# Designing an antibody Fv against a Uliginosibacterium Hpt domain-containing protein

The target, an Hpt domain-containing protein from Uliginosibacterium (possibly one domain of it): MEIDLSRYLPQYFEESASCVQRLTESLEHLLQDGWDAATADAASRAAHCIKGNSGAFGFNEIGALAAELEYALRHAGRGYDTQNAAFIADCHAARQLLEKLLDARLRGLGIDAGAAQAAAIQLQRWQLQQGVCNDRA

The starting antibody Fv: VH: QVQLQESGPGLVAPSQSLSITCTVSGFSLTSNSVNWVRQPPGKGLEWLGMIRTSGSTKYNSALKSRLSISKDNSKSQVFLKMNSLHTDDTARYYCARLELGGMDYWGQGTTLTVSS VL: DIVLTQSPASLSASVGETVTITCRASGNVNNILAWYQQKQGKSPQLLVYYADRLADGVPSRFSGSGSGTQYSLKINSLQPDDFGSYYCQHLRGSPFTFGGGTKLEIK

Here is the predicted structure of the unmutated complex.
């Protein structure tokens, strides 16, 4: 029996928008008020929410980018210089791209899979530079 | 399309209060903070304050006692209130969206003249 | 509060020249610095954020650089449309102060 997921699409987009809002609030705090572990953890959990919601609908570009953002935020402060504006800038760019990808999927438009892959690779470079163990459950 | 537009009284007498409304479209006030900036005639830009996505506010230290920023997310409006006006408050007042470490969209501004 | 000092306060240059505007902060702003262009009678427009990243639609002849307390905006091969005022702003903590501005005029 095939599961018809189309009737859950409105809820998916509503929940994903809420997760993006929480991610935005957390990144705004980290940029403006300085780094702290609790806020970084909140940002990582918001990215996890976006990742988890996307898989059932086959939105792999969203899930992959959100997974990389989640992982980068979860490991920040362990192997990254948290005062490095470039890391926060890459996180903001990823969040902005997630918003664009969600809007494209909501409208039934084509998605820029190349941009999604490039952003995910950019986030991965933080892990490779720091030698962080790949703990991707 | 992102837009911001300021609406204010234009001319106000000294000692009275200013109230300016910033109406936004093309984005949600739950997605971006909004900042207020003023520019006196022939002078530079002065940051006044901001309201965050959460509703928390920050203010210019020198003006803090006279400023209040609030918003209504459902109406897509941000409000600037300034008390005890004096002629030095004559300026063009802008609202602007904060994104990616910069203010990427600005309103056209509204001029306030404080004169007897 | 962090004070931003821009130099020069005004600058005359010809079309085709390269100019550099500097912004010095009284404390470390950690590359959380933006540059704006304001043409006569218009609203400011974002050029650069995070010290060296171009905003969407900004020509590549603009570039930002710097770290710590010293930042620069470089404009290569000036075009007629580049004349106006330029402001730096830090966003490394409230208040988000602006520099005093640099007026770029046609020589």
């Amino acid at each position: 029996m095939e599961i018809d997921l189309s009737r859950y699409l409105p809820q998916y987009f509503e929940e994903s928008a809420s997760c993006v809002q929480r991610l935005t609030e957390s990144l705004e705090h980290l940029l403006q008020d300085g780094w702290d572990a609790a806020t970084a953890d909140a940002a990582s959990r918001a990215a996890h929410c976006i990742k988890g919601n996307s898989g059932a609908f086959g939105f792999n570009e969203i899930g992959a980018l959100a997974a990389e953002l989640e992982y980068a935020l979860r490991h920040a402060g362990r192997g990254y210089d948290t005062q490095n504006a470039a890391f926060i800038a890459d996180c903001h760019a990823a969040r902005q791209l997630l918003e664009k990808l969600l809007d494209a999927r909501l409208r039934g438009l084509g998605i820029d899979a190349g941009a999604a892959q490039a952003a995910a690779i950019q986030l991965q470079r933080w892990q490779l530079q720091q030698g962080v163990c790949n703990d991707r459950a | 399309q992102v837009q911001l537009q300021e609406s204010g009284p234009g001319l106000v007498a000294p000692s009275q209060s200013l109230s300016i409304t910033c109406t936004v479209s093309g984005f949600s006030l739950t997605s971006n903070s909004v900042n207020w900036v003023r520019q006196p005639p022939g002078k530079g830009l002065e940051w006044l304050g901001m309201i965050r996505t959460s509703g928390s506010t920050k203010y210019n230290s020198a003006l803090k006692s006279r400023l209040s920023i609030s918003k209504d997310n459902s109406k897509s409006q941000v409000f600037l209130k300034m008390n005890s006006l004096h002629t030095d408050d004559t300026a063009r007042y802008y609202c602007a969206r904060l994104e990616l470490g910069g203010m990427d969209y600005w309103g056209q501004g509204t001029t306030l003249t404080v004169s007897s | 509060d962090i004070v931003l000092t821009q130099s020069p306060a005004s600058l005359s240059a010809s079309v085709g020249e390269t100019v550099t505007i500097t912004c010095r902060a009284s404390g470390n702003v950690n590359n959380i610095l933006a540059w704006y262009q304001q043409k006569q009678g218009k609203s400011p427009q974002l050029l650069v954020y995070y010290a060296d990243r171009l905003a969407d639609g900004v020509p590549s002849r603009f570039s930002g650089s710097g770290s710590g307390t010293q930042y620069s905006l470089k404009i290569n091969s000036l075009q007629p449309d580049d004349f106006g005022s330029y402001y730096c702003q830090h966003l490394r903590g409230s208040p988000f102060t602006f520099g005093g501005g640099t007026k770029l005029e046609i020589k």

The site spans two helical stretches of the target, roughly Q21 to D33 and A85 to Q96, plus adjoining loop residues. The heavy chain meets much of its polar surface, with salt bridges from heavy-chain R52 to target D33 and from heavy-chain E99 to target R95. The light chain covers the nonpolar target residues L31 and A89, and light-chain R53 pairs with target D90.

Residues are numbered sequentially along each chain, not by an antibody scheme. None of these binders has been made or tested, so all structures and binding effects are predictions.

Step 1. Heavy-chain T53L replaces a CDR-H2 threonine that rests against target E25. The predicted effect is positive, and the variant becomes the current lead. Leucine touches both target T24 and E25, although heavy-chain T30 stops packing against target Q21. The larger nonpolar side chain probably covers more of the helix surface.

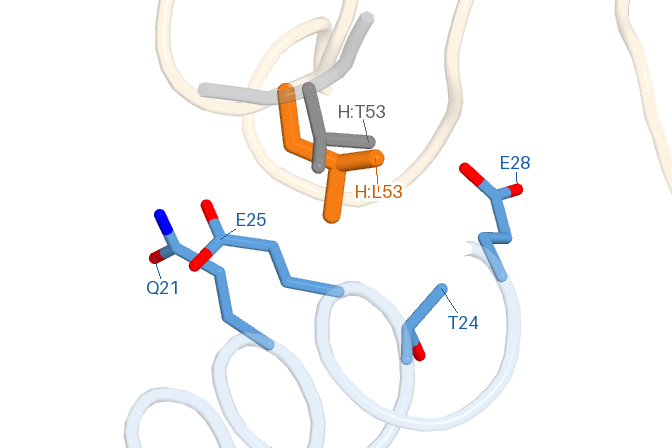
Heavy-chain T53L beside target Q21, T24, E25 and E28, with the old side chain gray, the new one orange and target residues blue. Here and below, any dashes link polar atoms that lie close in one sampled model; some don't hold up in repeat predictions, and the text doesn't count them.

Step 2. Heavy-chain L53A changes the leucine now lying against target T24 and E25. This time the predicted effect is strongly negative, so leucine stays. Alanine only grazes E25, which suggests that a methyl group is too short to cover this patch.

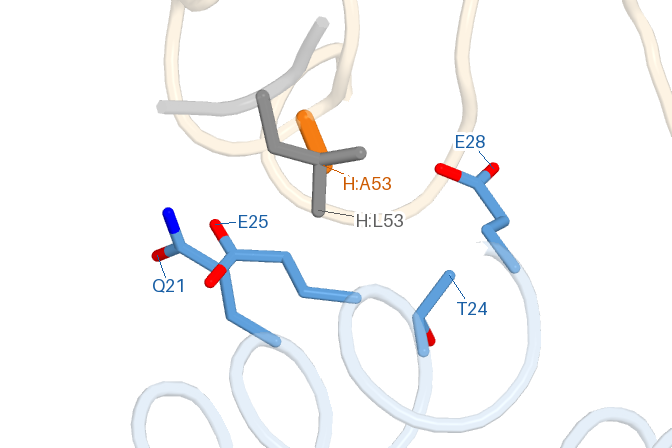
Heavy-chain L53A with target Q21, T24, E25 and E28.

Step 3. Light-chain N31G removes a CDR-L1 side chain at a position that just brushes target A85. The predicted effect is about neutral, and the current lead keeps its asparagine. Glycine makes a similarly faint contact, so the side chain seems to add little in this setting.

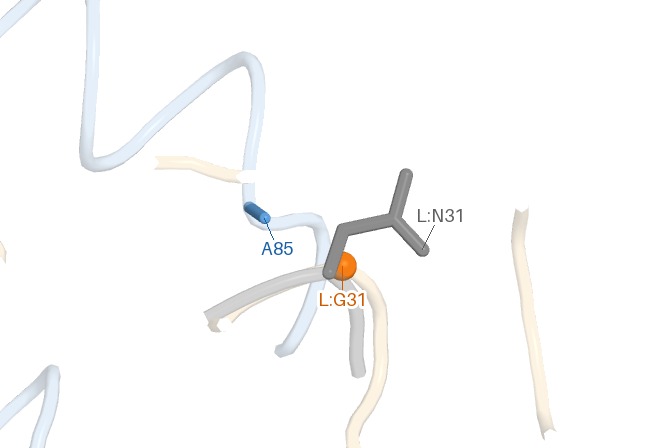
Light-chain N31G next to target A85.

Step 4. Light-chain G93S alters a CDR-L3 glycine whose backbone hydrogen-bonds to the backbone of target Q32. With a negative predicted effect, the substitution is dropped. Serine loses that bond and only skims Q32, while elsewhere heavy-chain S54 gains contact with target E25. Glycine can adopt backbone angles that other residues find difficult, and the bond may depend on that freedom.

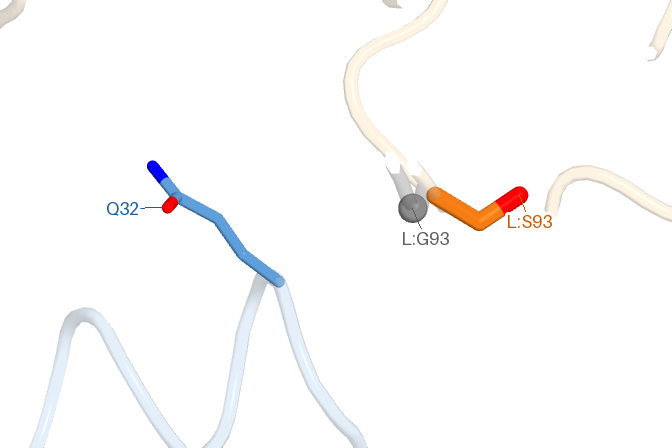
Light-chain G93S next to target Q32.

Step 5. Heavy-chain L53T, L98I and E99D come together with light-chain F96P. Beforehand, heavy-chain L53 lies on target T24 and E25, while in CDR-H3, L98 grazes target E28 and Q32 and E99 forms a salt bridge with target R95. Light-chain F96 in CDR-L3 leans on target Q32. The predicted effect is strongly negative, and none is kept. Threonine hydrogen-bonds to target E28, isoleucine brushes Q32, aspartate bonds to Q96 instead of R95, and proline has no stable contact. Losing the salt bridge and the leucine and aromatic packing could all matter, but their shares cannot be separated.

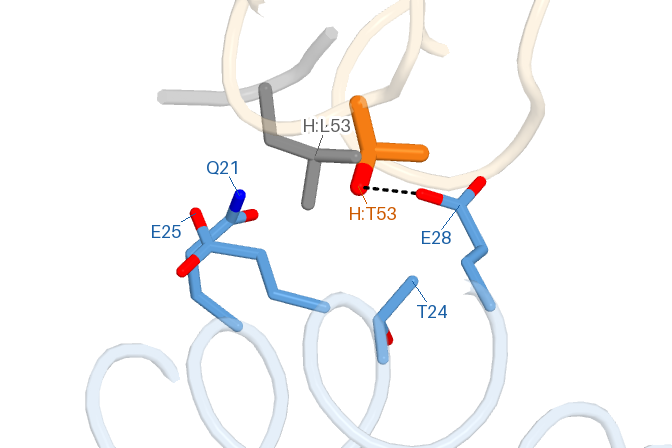
Heavy-chain L53T with target Q21, T24, E25 and E28.

Step 6. Light-chain N31L puts leucine in place of the asparagine that lightly touches target A85. The predicted effect is negative, leaving the current lead unchanged. Leucine finds no lasting contact with the target. It may leave nonpolar surface exposed, though the contacts alone explain little.

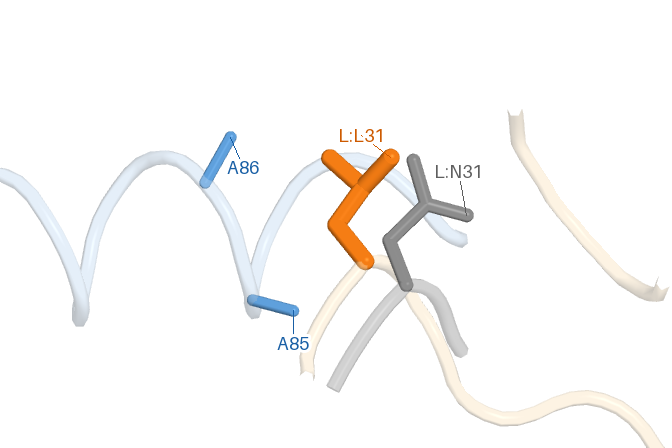
Light-chain N31L near target A85 and A86.

Step 7. Heavy-chain N32Y replaces a CDR-H1 asparagine that has no consistent target contact. The substitution has a positive predicted effect and joins the current lead. Tyrosine itself only grazes the target's E99. Elsewhere, heavy-chain R52 gains packing against target E25 and a salt bridge with E28, and heavy-chain L98 settles against E28 too, while light-chain R53 loses its packing on target A89. The benefit may be indirect, with the ring helping to position neighboring loops.

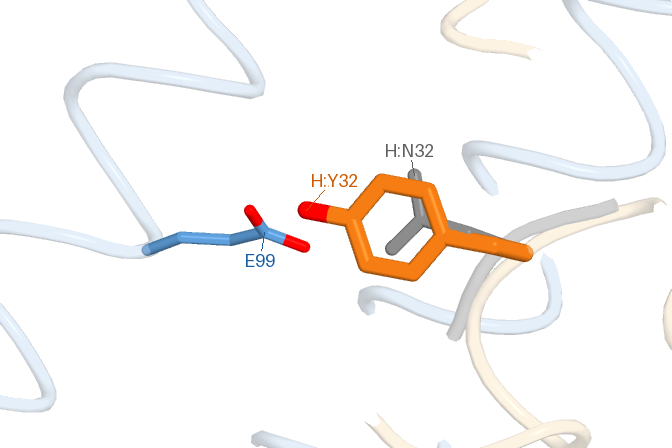
Heavy-chain N32Y near target E99.

Step 8. Light-chain N31G is now made in the tyrosine-bearing current lead, where the asparagine still brushes target A85. Here the predicted effect is negative, and asparagine remains. Glycine has no stable target contact. Heavy-chain E99 gains packing against target Q96, but the contacts that heavy-chain R52 and L98 acquired in step 7 disappear. Those distant losses may explain the difference from step 3, although how glycine would cause them is unclear.

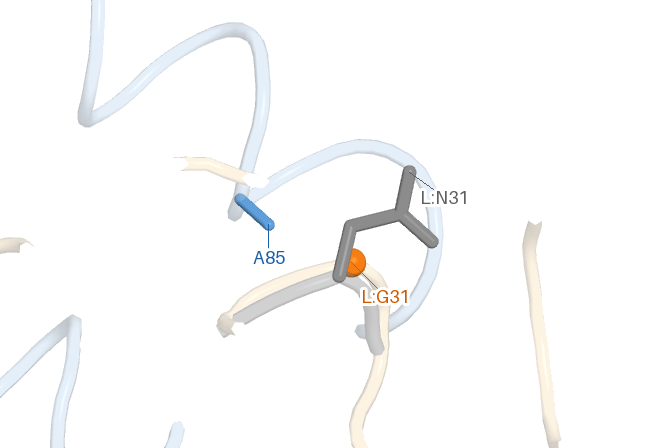
Light-chain N31G beside target A85.

Step 9. Heavy-chain L53M exchanges a leucine that by now touches target Q21, T24 and E25. The predicted effect is large and negative, so leucine is retained. Methionine packs against T24 alone. Heavy-chain T30 loses a hydrogen bond to target Q21, and heavy-chain R52 trades its E25 packing and E28 salt bridge for a hydrogen bond to target H29. Taken with threonine and alanine, this suggests that the patch suits both the size and the branched shape of leucine.

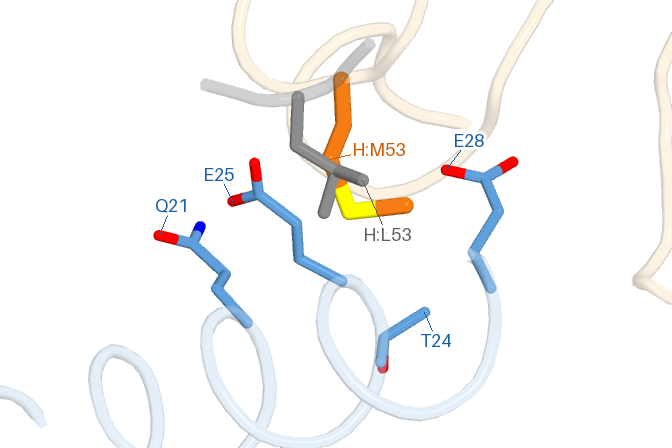
Heavy-chain L53M with target Q21, T24, E25 and E28.

Step 10. Light-chain N31G, I32V and L33F in CDR-L1 are combined with light-chain S94N in CDR-L3. Of the old residues, N31 skims target A85, I32 sits against target L31, and the others have no regular contact. The predicted effect is positive, and all four enter the current lead. Glycine and valine keep their predecessors' contacts, while phenylalanine and asparagine add none. Elsewhere, light-chain N30 meets target Q83, and heavy-chain S54 and S56 gain hydrogen bonds to target E25. Heavy-chain L53 gives up packing on E25, as heavy-chain L98 does on E28. A subtle reseating of the Fv may be responsible, but no single substitution can take the credit.

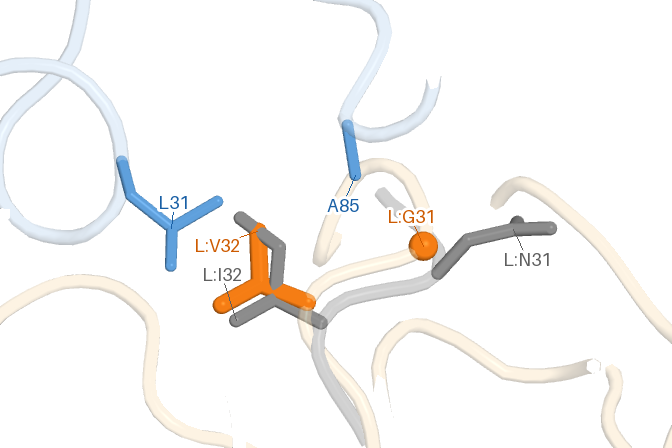
Light-chain I32V and N31G with target L31 and A85.

Step 11. Light-chain N30H changes a CDR-L1 residue that rests on target Q83 and shares a backbone hydrogen bond with target A85. The predicted effect is essentially neutral, and histidine is not adopted. Both contacts survive, plausibly because they depend little on side-chain identity. Light-chain R92 shifts a hydrogen bond from the backbone of target L31 to that of Q83, and light-chain R53 slips off target A89, a contact it had regained.

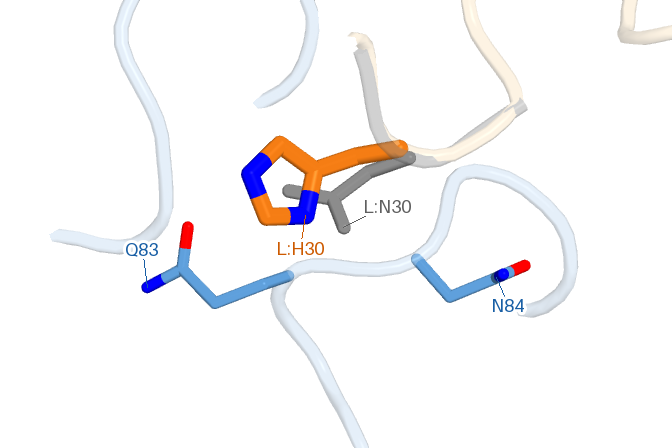
Light-chain N30H beside target Q83 and N84.

Step 12. Heavy-chain M50S accompanies light-chain N30W, V32W and G93R. The CDR-H2 methionine grazes target E28 and Q32. In the light chain, N30 contacts target Q83 and A85, V32 touches target L31, and G93 bonds to the backbone of target Q32. Together they have a strongly negative predicted effect and are discarded. The variant cannot be placed reliably on the target, so its contacts are unknown. Crowding by three bulky side chains is one possible cause.

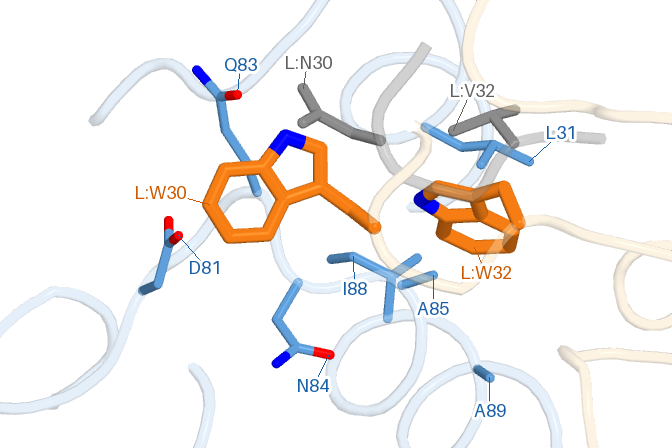
Light-chain N30W and V32W with target residues including L31, Q83, A85 and A89.

Step 13. Light-chain V32L lengthens the side chain resting on target L31. The predicted effect is strongly negative, and valine stays. Leucine reaches both target L31 and Q32, but heavy-chain E99 loses a hydrogen bond to target H92, light-chain R92 loses its bond to Q83, and light-chain R53 leaves A89. Valine and the original isoleucine both branch close to the backbone. Leucine branches farther out and may push the surrounding interface out of register.

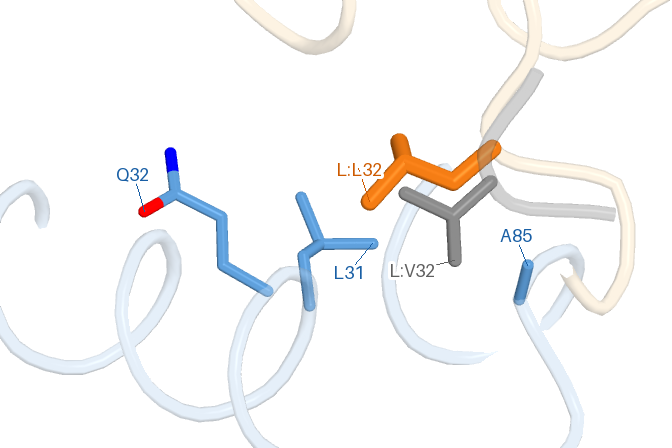
Light-chain V32L with target L31, Q32 and A85.

Step 14. Heavy-chain K58V and G101E are paired with light-chain R53N and F96I. In the current lead, heavy-chain K58 in CDR-H2 forms a salt bridge with target D33, and G101 in CDR-H3 brushes target L31. Light-chain R53 in CDR-L2 lies on target A89 and pairs with D90, while light-chain F96 meets target Q32. The predicted effect is sharply negative, so the current lead stands. No dependable model of the complex emerges. Plausible costs include removing the partners of the target's aspartates and placing a charge near its nonpolar L31.

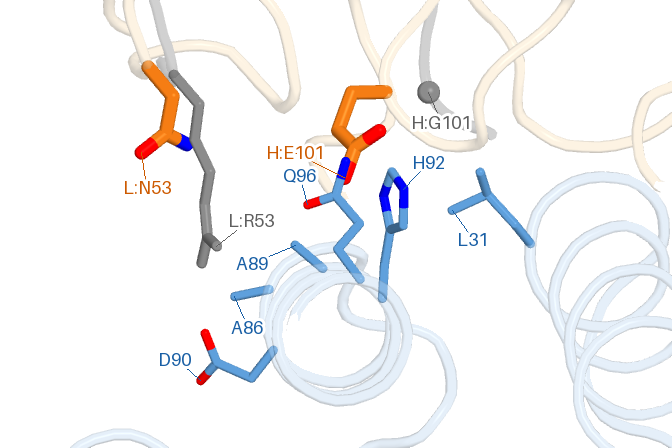
Light-chain R53N and heavy-chain G101E, laid onto the earlier design's pose, with target residues including L31, A89, D90 and H92.

Step 15. Heavy-chain R52I and L98F come with light-chain N30Y and Y49F. Heavy-chain R52 touches target E25 and H29, pairs with E28 and hydrogen-bonds to Q32, while heavy-chain L98 skims E28 and Q32. Light-chain N30 contacts target Q83 and A85, and Y49 in the light-chain framework grazes target H92. A strongly negative predicted effect rules the set out. Isoleucine retains only the E25 packing, heavy-chain F98 rests on E28, light-chain Y30 preserves the old contacts, and light-chain F49 has no steady partner. Heavy-chain S56 also loses its bond to target E25, and light-chain R53 its packing on A89. Loss of the arginine's polar network is a likely contributor, though it is not isolated here.

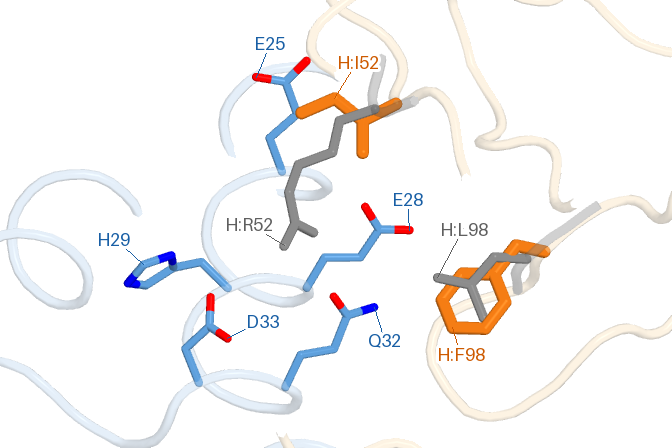
Heavy-chain R52I and L98F with target E25, E28, H29, Q32 and D33.

The best design is the one from step 10, carrying heavy-chain N32Y and T53L and light-chain N31G, I32V, L33F and S94N. Its predicted binding is far better than that of the starting Fv, and its interface is modelled with confidence.

The final sequence: VH: QVQLQESGPGLVAPSQSLSITCTVSGFSLTSYSVNWVRQPPGKGLEWLGMIRLSGSTKYNSALKSRLSISKDNSKSQVFLKMNSLHTDDTARYYCARLELGGMDYWGQGTTLTVSS VL: DIVLTQSPASLSASVGETVTITCRASGNVNGVFAWYQQKQGKSPQLLVYYADRLADGVPSRFSGSGSGTQYSLKINSLQPDDFGSYYCQHLRGNPFTFGGGTKLEIK

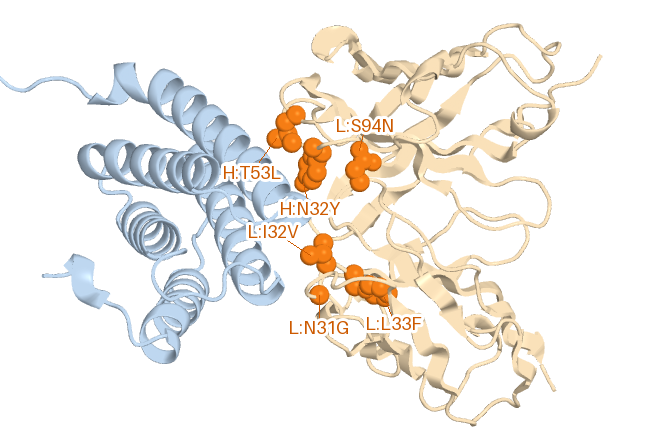
The final complex, with the target pale blue, the binder pale orange and side chains that differ from the start as orange spheres.

What does this target want from a binder? The predictions favor closely fitted nonpolar side chains: leucine at heavy-chain 53 against target Q21 and T24, and valine rather than leucine at light-chain 32 against target L31. They also favor tyrosine at heavy-chain 32, apparently as indirect support, and glycine at light-chain 93 for the backbone bond to target Q32, beside the aromatic packing of light-chain F96.

Around these, the preferred model matches charges. Heavy-chain R52 and K58 and light-chain R53 face target E28, D33 and D90 respectively, heavy-chain E99 faces target R95, and heavy-chain S54 and S56 hydrogen-bond to target E25. The evidence for the charged positions is less direct, since they change only in groups. The predictions argue against stripping those charges, adding several bulky residues to the light-chain loops at once, or treating similar nonpolar side chains as interchangeable.